The target is a bacterial protein containing an HNH endonuclease signature motif. The site combines an exposed loop with neighbouring helices that offer both hydrophobic and charged side chains, and the binder is a nanobody. Everything said here about structures and binding comes from computational prediction, not measurement.

Target sequence: MRSKNKPAPTKAEKAHADRLASMACVVCGSPGPSTVHHIKQRSFWYCVPLCQDCHQGPMLGIHGQKRAWTLAKMDETDALAATIERLNG

Starting nanobody: QVQLQESGGGLVQTGGSLRLSCKASGRTISDFTMAWSRQAPGKQREFVASIMYIGGYTYYSGSVKGRFTVSRDNAKETVYLQMNDLKPEDSAVYYCAATEYDPRRGYYSDKVYWGRGTQVTVSS

Backbone model:
């Protein structure tokens, strides 16, 4: 089955992403602005702030060899928990 | 609680080198990821380089990789940015930043301490 329709984010979802983009990387602590990594493609709420290297880097990033994540002893669930704690914080 | 003071900026010719320093006071920086960012007039602040608290791993933006080197000396509470092969597009105010790792929680705080910045100007 194919899904081609991904609705644009609501105003609230965009504000959430913008807030995360201003945060330090949850994995390595590099200051913002961060990219926003979506853990679940179906939801604009399941996201975490990552620097470019921890997001897209071929060695360090979640989409590559994940070395930064391994060093931090962190998976995406840990990163989401940390992000939620920052938001309430 | 943490104060950061940058130094070492100035005017340099294209192709030249500068070494920036960032002295921390108030607290030790051994539990901090330290970073450099820069901002040119009319542009957003952009990431330059960082040195991770755990493992001492370094990260660089694509625009500076191979030319800049970040390092730290925890005994002196100081972080350095060695900038080689400078280009006019490297002209900016350079800011030091510190993000605390919280070992009890196992992740980094969202609080970032920023320095006041040091100007780097690279002439053509």
């Amino acid at each position: 089955m194919r899904s081609k329709n991904k609705p644009a984010p609501t105003k609230a979802e965009k504000a959430h992403a913008d807030r995360l983009a201003s945060m330090a990387c949850v994995v390595c602590g590099s200051p913002g602005p961060s990219t926003v990594h979506h853990i679940k493609q179906r939801s604009f709420w399941y996201c975490v702030p990552l620097c470019q290297d921890c997001h897209q880097g071929p060695m360090l990033g979640i989409h590559g060899q994940k070395r930064a994540w391994t060093l931090a002893k962190m998976d995406e669930t840990d990163a989401l928990a940390a992000t939620i704690e920052r938001l309430n914080g | 609680q943490v104060q950061l003071q940058e130094s070492g900026g100035g005017l340099v010719q294209t192709g030249g080198s500068l070494r920036l320093s960032c002295k921390a006071s108030g607290r030790t920086i051994s539990d901090f990821t330290m970073a450099w960012s820069r901002q040119a007039p009319g542009k957003q602040r952009e990431f330059v380089a960082s040195i991770m608290y755990i493992g001492g791993y370094t990260y660089y933006s694509g625009s500076v990789k191979g030319r800049f080197t970040v390092s730290r000396d925890n005994a002196k509470e100081t972080v350095y940015l060695q900038m080689n092969d400078l280009k006019p597009e490297d002209s900016a105010v350079y800011y030091c930043a510190a993000t605390e790792y919280d070992p009890r929680r196992g992740y980094y705080s969202d609080k970032v301490y920023w320095g006041r910045g040091t100007q780097v100007t690279v002439s053509s």

Numbering runs sequentially along each chain, without an antibody scheme. At the start, CDR1 and CDR3 meet the target loop from V27 to P31, CDR3 also reaches target A82, E85 and R86, and CDR2 lies toward target D53, L60 and L71. Mutations are always in the binder.

## Variant 1: positions 33, 99 and 108

Introduce T33→S, T99→K and Y108→F and what you get is a predicted decline in binding. The original residues all pack against the target loop and hydrogen-bond to its backbone, T33 and Y108 at C28 and T99 at G29. The variant has no reliable placement, so its contacts are unknown and no single mutation can be blamed.

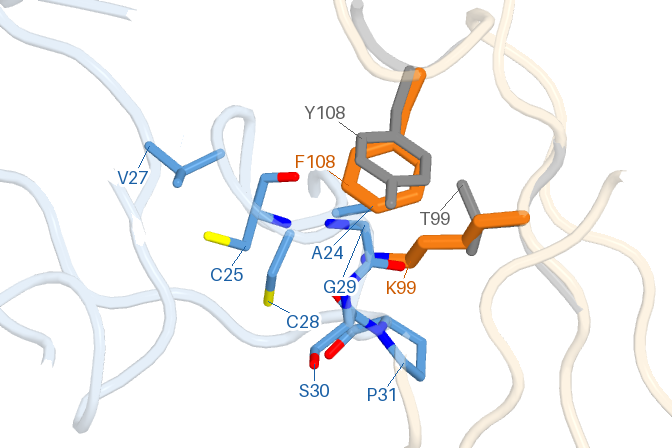
Y108→F and T99→K overlaid on the earlier pose near target V27 to P31, with old side chains gray, new ones orange and target residues blue. Here and below, any dashes link polar atoms that lie close in one sampled model; the description keeps to bonds found in a majority of the models.

## Variant 2: positions 107 and 108

When you put Y107→G and Y108→F into the binder, predicted affinity falls. In CDR3, Y107 packs on target A82 and E85 and hydrogen-bonds to E85. Glycine has no side chain for either job and may loosen the loop, although the complex is too uncertain to confirm that.

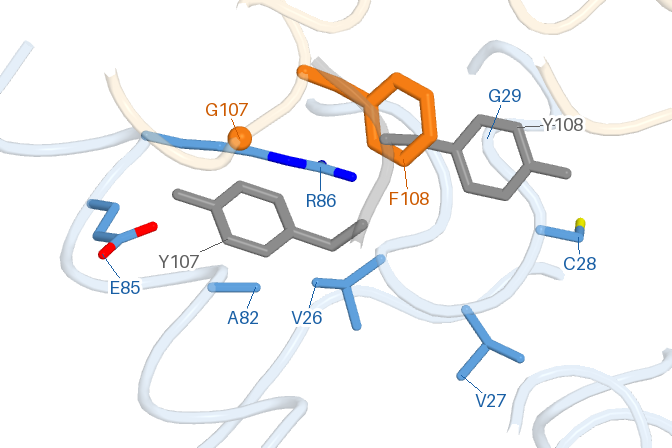
Y108→F and Y107→G with target V27, C28, G29, A82, E85 and R86.

## Variant 3: positions 53, 54 and 57

The Y53→G, I54→R, Y57→R mutant should bind less avidly than the starting design, still the best so far. In CDR2, Y53 has no consistent contact, while I54 and Y57 rest on target L71. No dependable pose emerges, but arginines are plausibly poor partners for a leucine with the target's positive R67 nearby.

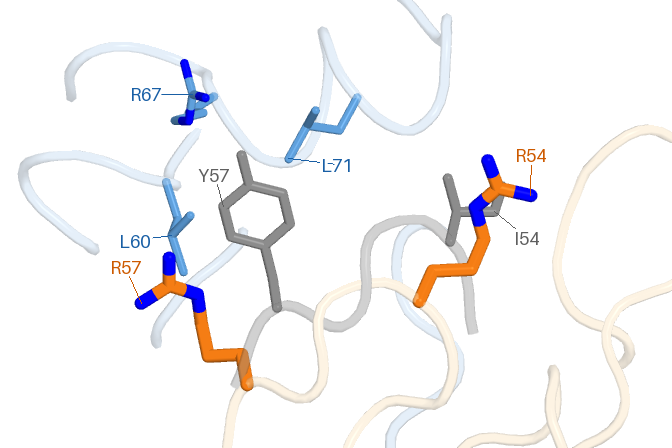
Y57→R and I54→R with target L60, R67 and L71.

## Variant 4: positions 105 and 110

R105→D with D110→L seems to hurt binding in the prediction. These CDR3 residues face opposite charges: R105 forms a salt bridge with target E85, and D110 lies against target R86. The variant cannot be placed with confidence, perhaps because it sets acid against acid and removes the charge beside R86.

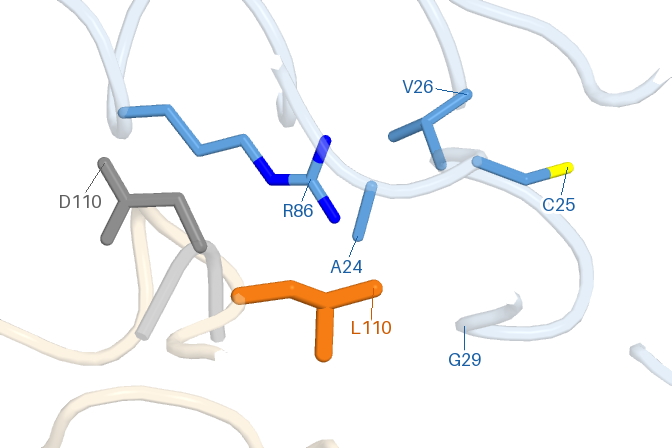
D110→L overlaid on the earlier pose near target C25, V26, G29 and R86.

## Variant 5: positions 57, 99 and 108

If the binder takes on Y57→R, T99→K and Y108→F, its engagement with the target will likely be impaired. The pose is again unresolved. As in variant 1, a long, charged lysine replaces the compact CDR3 threonine at target G29. That may fit badly so close to the backbone, but it is never tested alone.

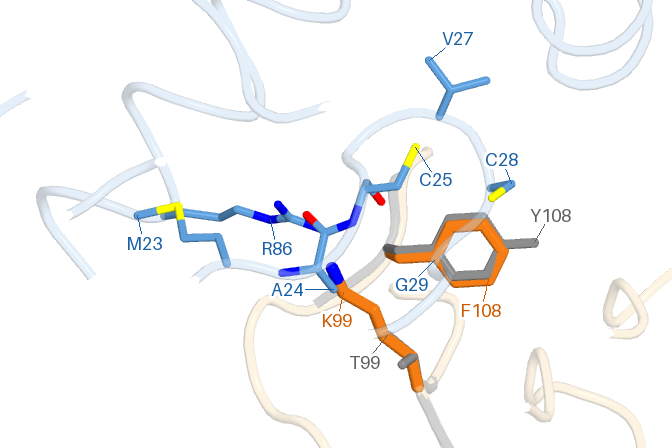
Y108→F and T99→K overlaid on the earlier pose near target V27, C28, G29 and R86.

## Variant 6: positions 33 and 110

For the T33→S, D110→Q variant, predicted affinity declines. Serine keeps the hydroxyl of T33 but lacks a methyl for packing against target C28 and G29, and glutamine removes the negative charge beside target R86. Either could matter, and there is no trustworthy pose to tell us which.

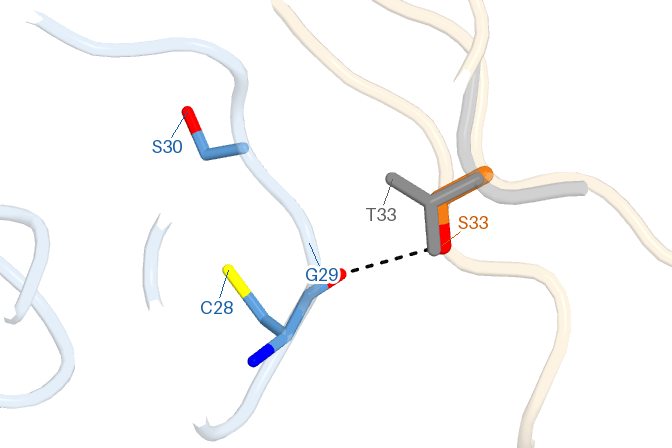
T33→S with target C28, G29 and S30.

## Variant 7: positions 54, 105 and 108

Introduce I54→W, R105→H and Y108→Q and the prediction is weaker binding. This adds bulk at target L71, puts a shorter, mostly neutral residue opposite target E85, and removes the ring covering target V27 to G29. With the docking uncertain, these remain candidate explanations.

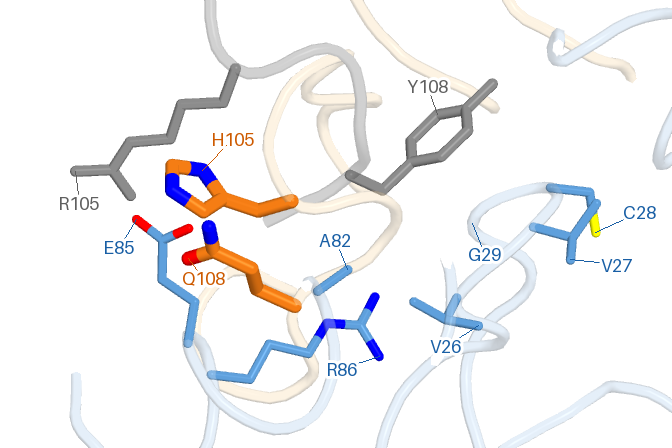
Y108→Q and R105→H overlaid on the earlier pose near target V27, C28, G29, E85 and R86.

## Variant 8: positions 57, 59 and 108

When you put Y57→Q, Y59→S and Y108→F into the binder, predicted affinity rises. Q57 keeps the contact with target L71 and adds L60. S59 gives up the tyrosine's packing on target C28 and L60 but gains a hydrogen bond to target D53. F108 still covers target V27 to G29, although its hydrogen bond to C28 is gone, as is the one from binder S50 to target S30.

Smaller polar residues may suit this partly charged surface opposite CDR2, though the credit cannot be divided. Y108→F, present in several weaker variants, is evidently acceptable in this company. All three mutations carry forward.

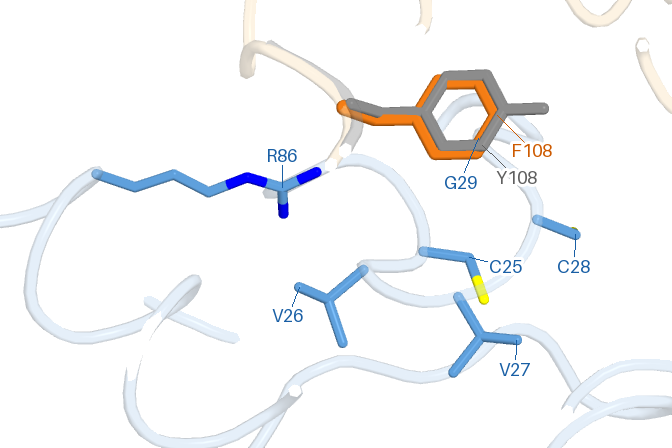
Y108→F with target V26, V27, C28, G29 and R86.

## Variant 9: positions 53 and 97

The Y53→V, A97→W mutant should bind far less avidly than the best design so far, variant 8. Y53 only grazes target A72, whereas A97, at the base of CDR3, packs on target P31. No convincing pose is found, and I suspect there is too little room for tryptophan there.

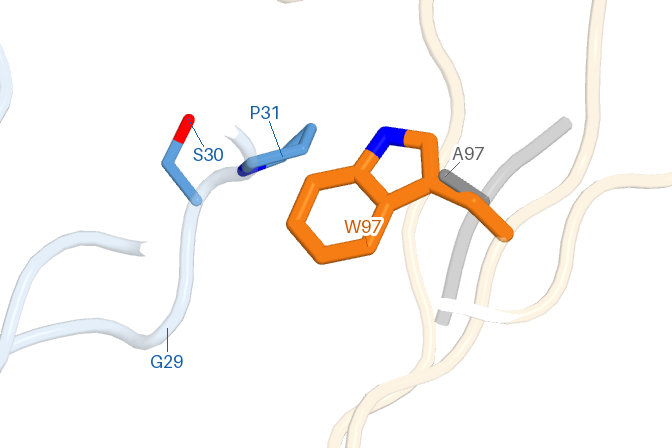
A97→W with target G29, S30 and P31.

## Variant 10: positions 54, 108 and 110

Together, I54→G, F108→M and D110→I seem to hurt predicted binding badly. I54 has only a marginal contact with target L71 at this stage, but F108 covers the target loop and D110 meets target R86. Losing the flat ring or the charge could explain it, though the variant's placement is unreliable.

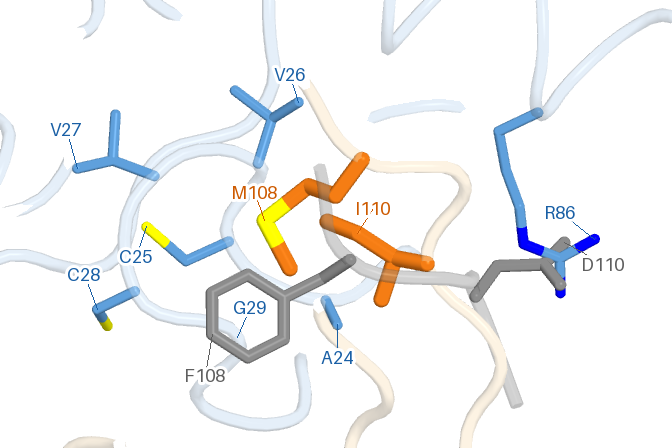
F108→M and D110→I with target V27, C28, G29 and R86.

## Variant 11: positions 106 and 107

If the binder takes on G106→Y and Y107→N, its engagement with the target will likely be enhanced. N107 retains the packing on target A82 and a hydrogen bond to E85, and adds hydrogen bonds to R86 and the A82 backbone. Its amide can both donate and accept, which suits these oppositely charged neighbours. Binder F108 loses its backbone hydrogen bond to R86.

G106 brushed target M74, and Y106 makes no lasting contact. The asparagine is therefore the likelier contributor, although the tyrosine could be shaping CDR3. Both carry forward.

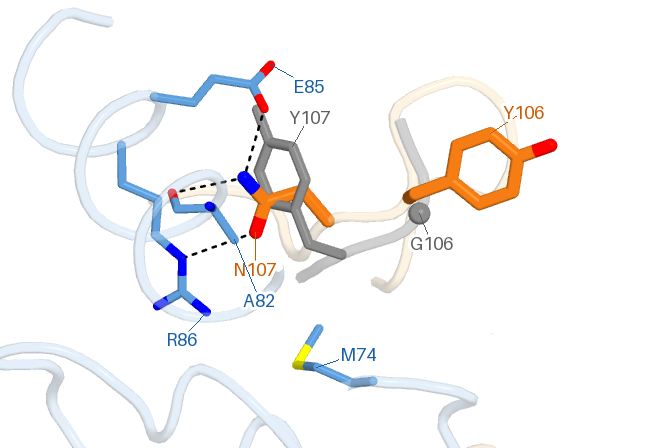
Y107→N and G106→Y with target M74, A82, E85 and R86.

## Variant 12: positions 33 and 107

For the T33→S, N107→F variant, predicted affinity declines sharply relative to variant 11. S33 keeps the hydrogen bond to the target C28 backbone but loses the packing on C28 and G29. F107 packs on target M74 and A82 but forfeits the asparagine's hydrogen bonds. Binder R105 gains packing on E85 and F108 recovers its backbone bond to R86, apparently without making up the loss.

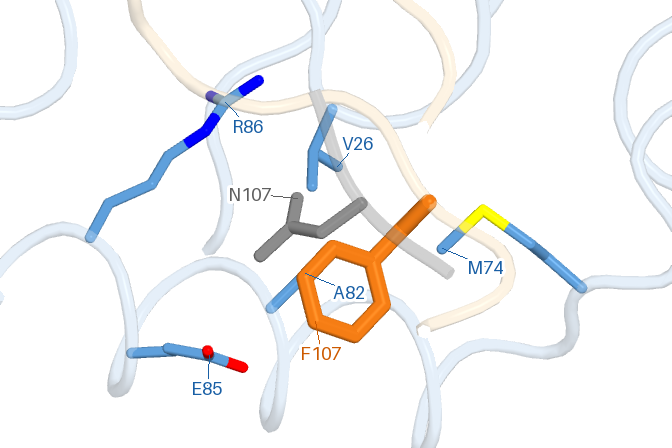
N107→F with target M74, A82, E85 and R86.

## Variant 13: positions 53 and 107

Introduce Y53→R and N107→I and you get a predicted decline in binding. Y53 skims target V27, C28 and A72, while R53 finds no stable partner. I107 packs on target A82 and E85 without hydrogen bonding, and F108 again recovers its bond to R86. Together with variant 12, this suggests that nonpolar packing at 107 cannot replace the amide.

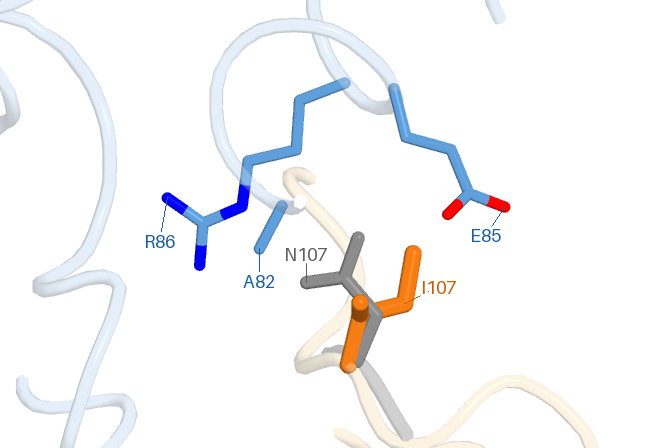
N107→I with target A82, E85 and R86.

## Variant 14: positions 59 and 110

When you put S59→F and D110→A into the binder, predicted affinity falls steeply, and the pose becomes uncertain. Phenylalanine cannot make the serine's hydrogen bond to target D53, and brings a nonpolar ring toward that carboxylate. D110 touches target R86 only lightly here, but losing its charge may also count.

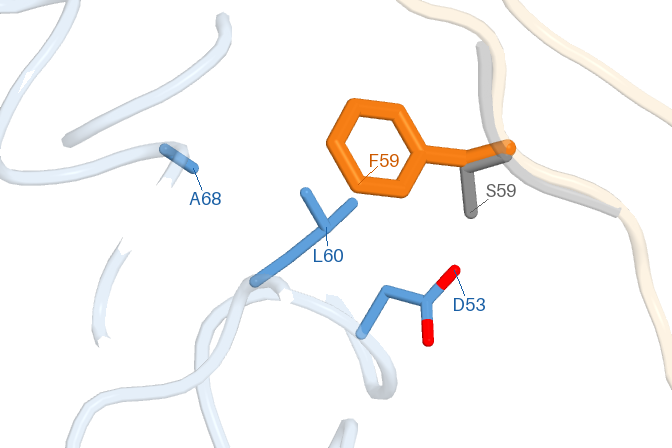
S59→F overlaid on the earlier pose near target D53, L60 and A68.

## Variant 15: positions 57 and 110

The Q57→E, D110→W mutant should bind less avidly than the best design so far. By now Q57 hydrogen-bonds to target R67. E57 turns that into a salt bridge and keeps L60, but loses L71, while W110 merely brushes target C25, V26, G29 and R86.

The binder also shifts, breaking the salt bridge from its R105 to target E85 and the contacts of its N107 with target A82. An attractive local charge pair may not repay disruption elsewhere, though either mutation could cause the shift.

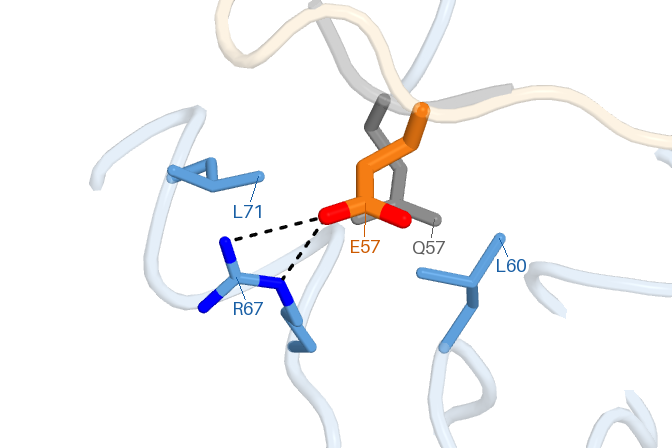
Q57→E with target L60, R67 and L71.

## Variant 16: positions 31 and 58

D31→N with T58→P seems to help predicted binding. In CDR1, neither D31 nor N31 holds a target contact, and in CDR2, P58 grazes target L60 just as T58 did. Binder N107 gains packing on target R86, but the contacts do not really explain the improvement. Proline might stiffen the backbone between Q57 and S59. Both mutations carry forward.

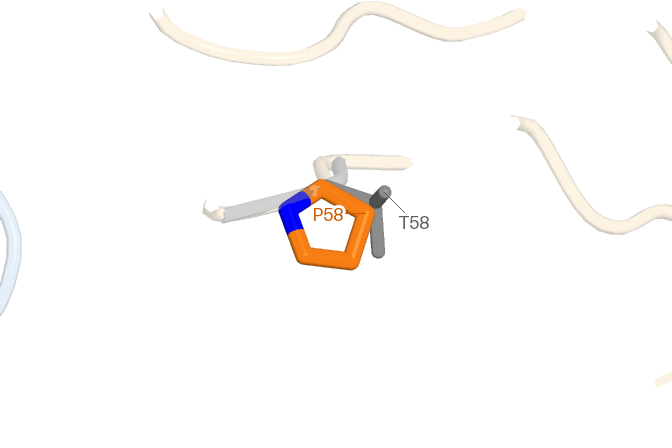
T58→P, with no target residue close enough to be drawn.

## Variant 17: positions 53 and 57

If the binder takes on Y53→F and Q57→T, its engagement will likely be severely impaired compared with variant 16. F53 packs on target A72, which the tyrosine only skimmed. T57 keeps target L60 but loses L71 and the hydrogen bond to R67, plausibly because it is too short to reach them.

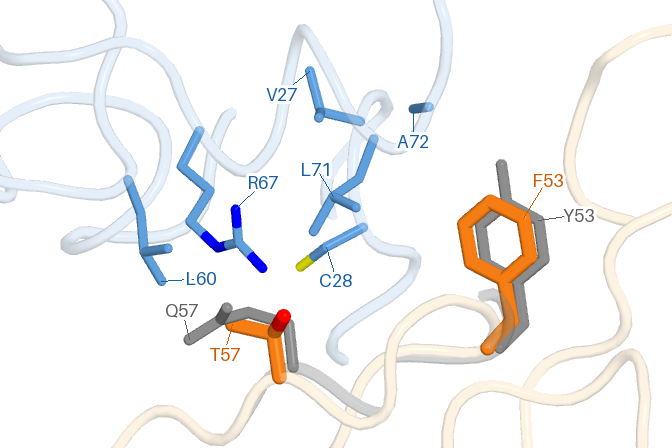
Q57→T and Y53→F with target L60, R67, L71 and A72.

## The resulting design

Variant 16 is the best overall, with a confidently modelled interface and far better predicted binding than the start. It carries D31→N, Y57→Q, T58→P, Y59→S, G106→Y, Y107→N and Y108→F.

Final sequence: QVQLQESGGGLVQTGGSLRLSCKASGRTISNFTMAWSRQAPGKQREFVASIMYIGGQPSYSGSVKGRFTVSRDNAKETVYLQMNDLKPEDSAVYYCAATEYDPRRYNFSDKVYWGRGTQVTVSS

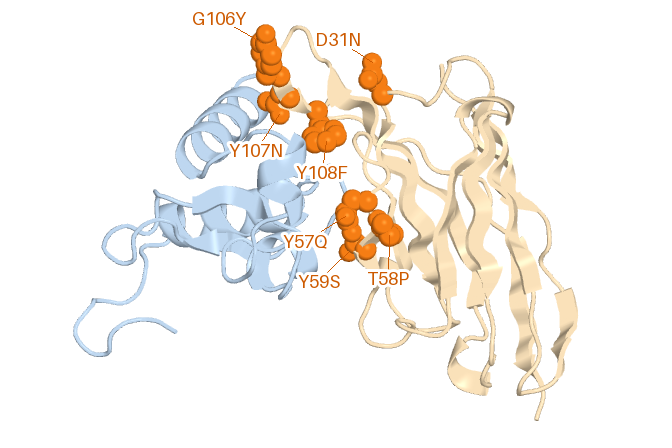
The whole final complex, with the target pale blue, the binder pale orange and side chains that differ from the start as orange spheres.

## What this target wants

Against the target loop, the predictions favor threonines at binder 33 and 99, hydrogen-bonded to the backbone of C28 and G29, and an aromatic ring at 108 covering V26 to G29. Binder A35, V112 and W114 pack around target P31.

On the helix bearing target A82, E85 and R86, they favor complementary polar groups: binder R105 paired with E85, D110 forming a salt bridge with R86 in the final model, and N107 hydrogen-bonded to E85 and the A82 backbone. In CDR2, they favor hydrophobic M52 and I54 against target L71, a glutamine at 57 long enough to span target L60, R67 and L71, and a small hydroxyl at 59 for target D53.

The predictions discourage bulk at binder 97 or 99, arginine at 54 or 57, nonpolar replacements at 59 or 107, shortening 33 or Q57, and giving up the ring at 108 or the charges at 105 and 110. Every variant combines mutations, so each of these preferences is an inference from its context.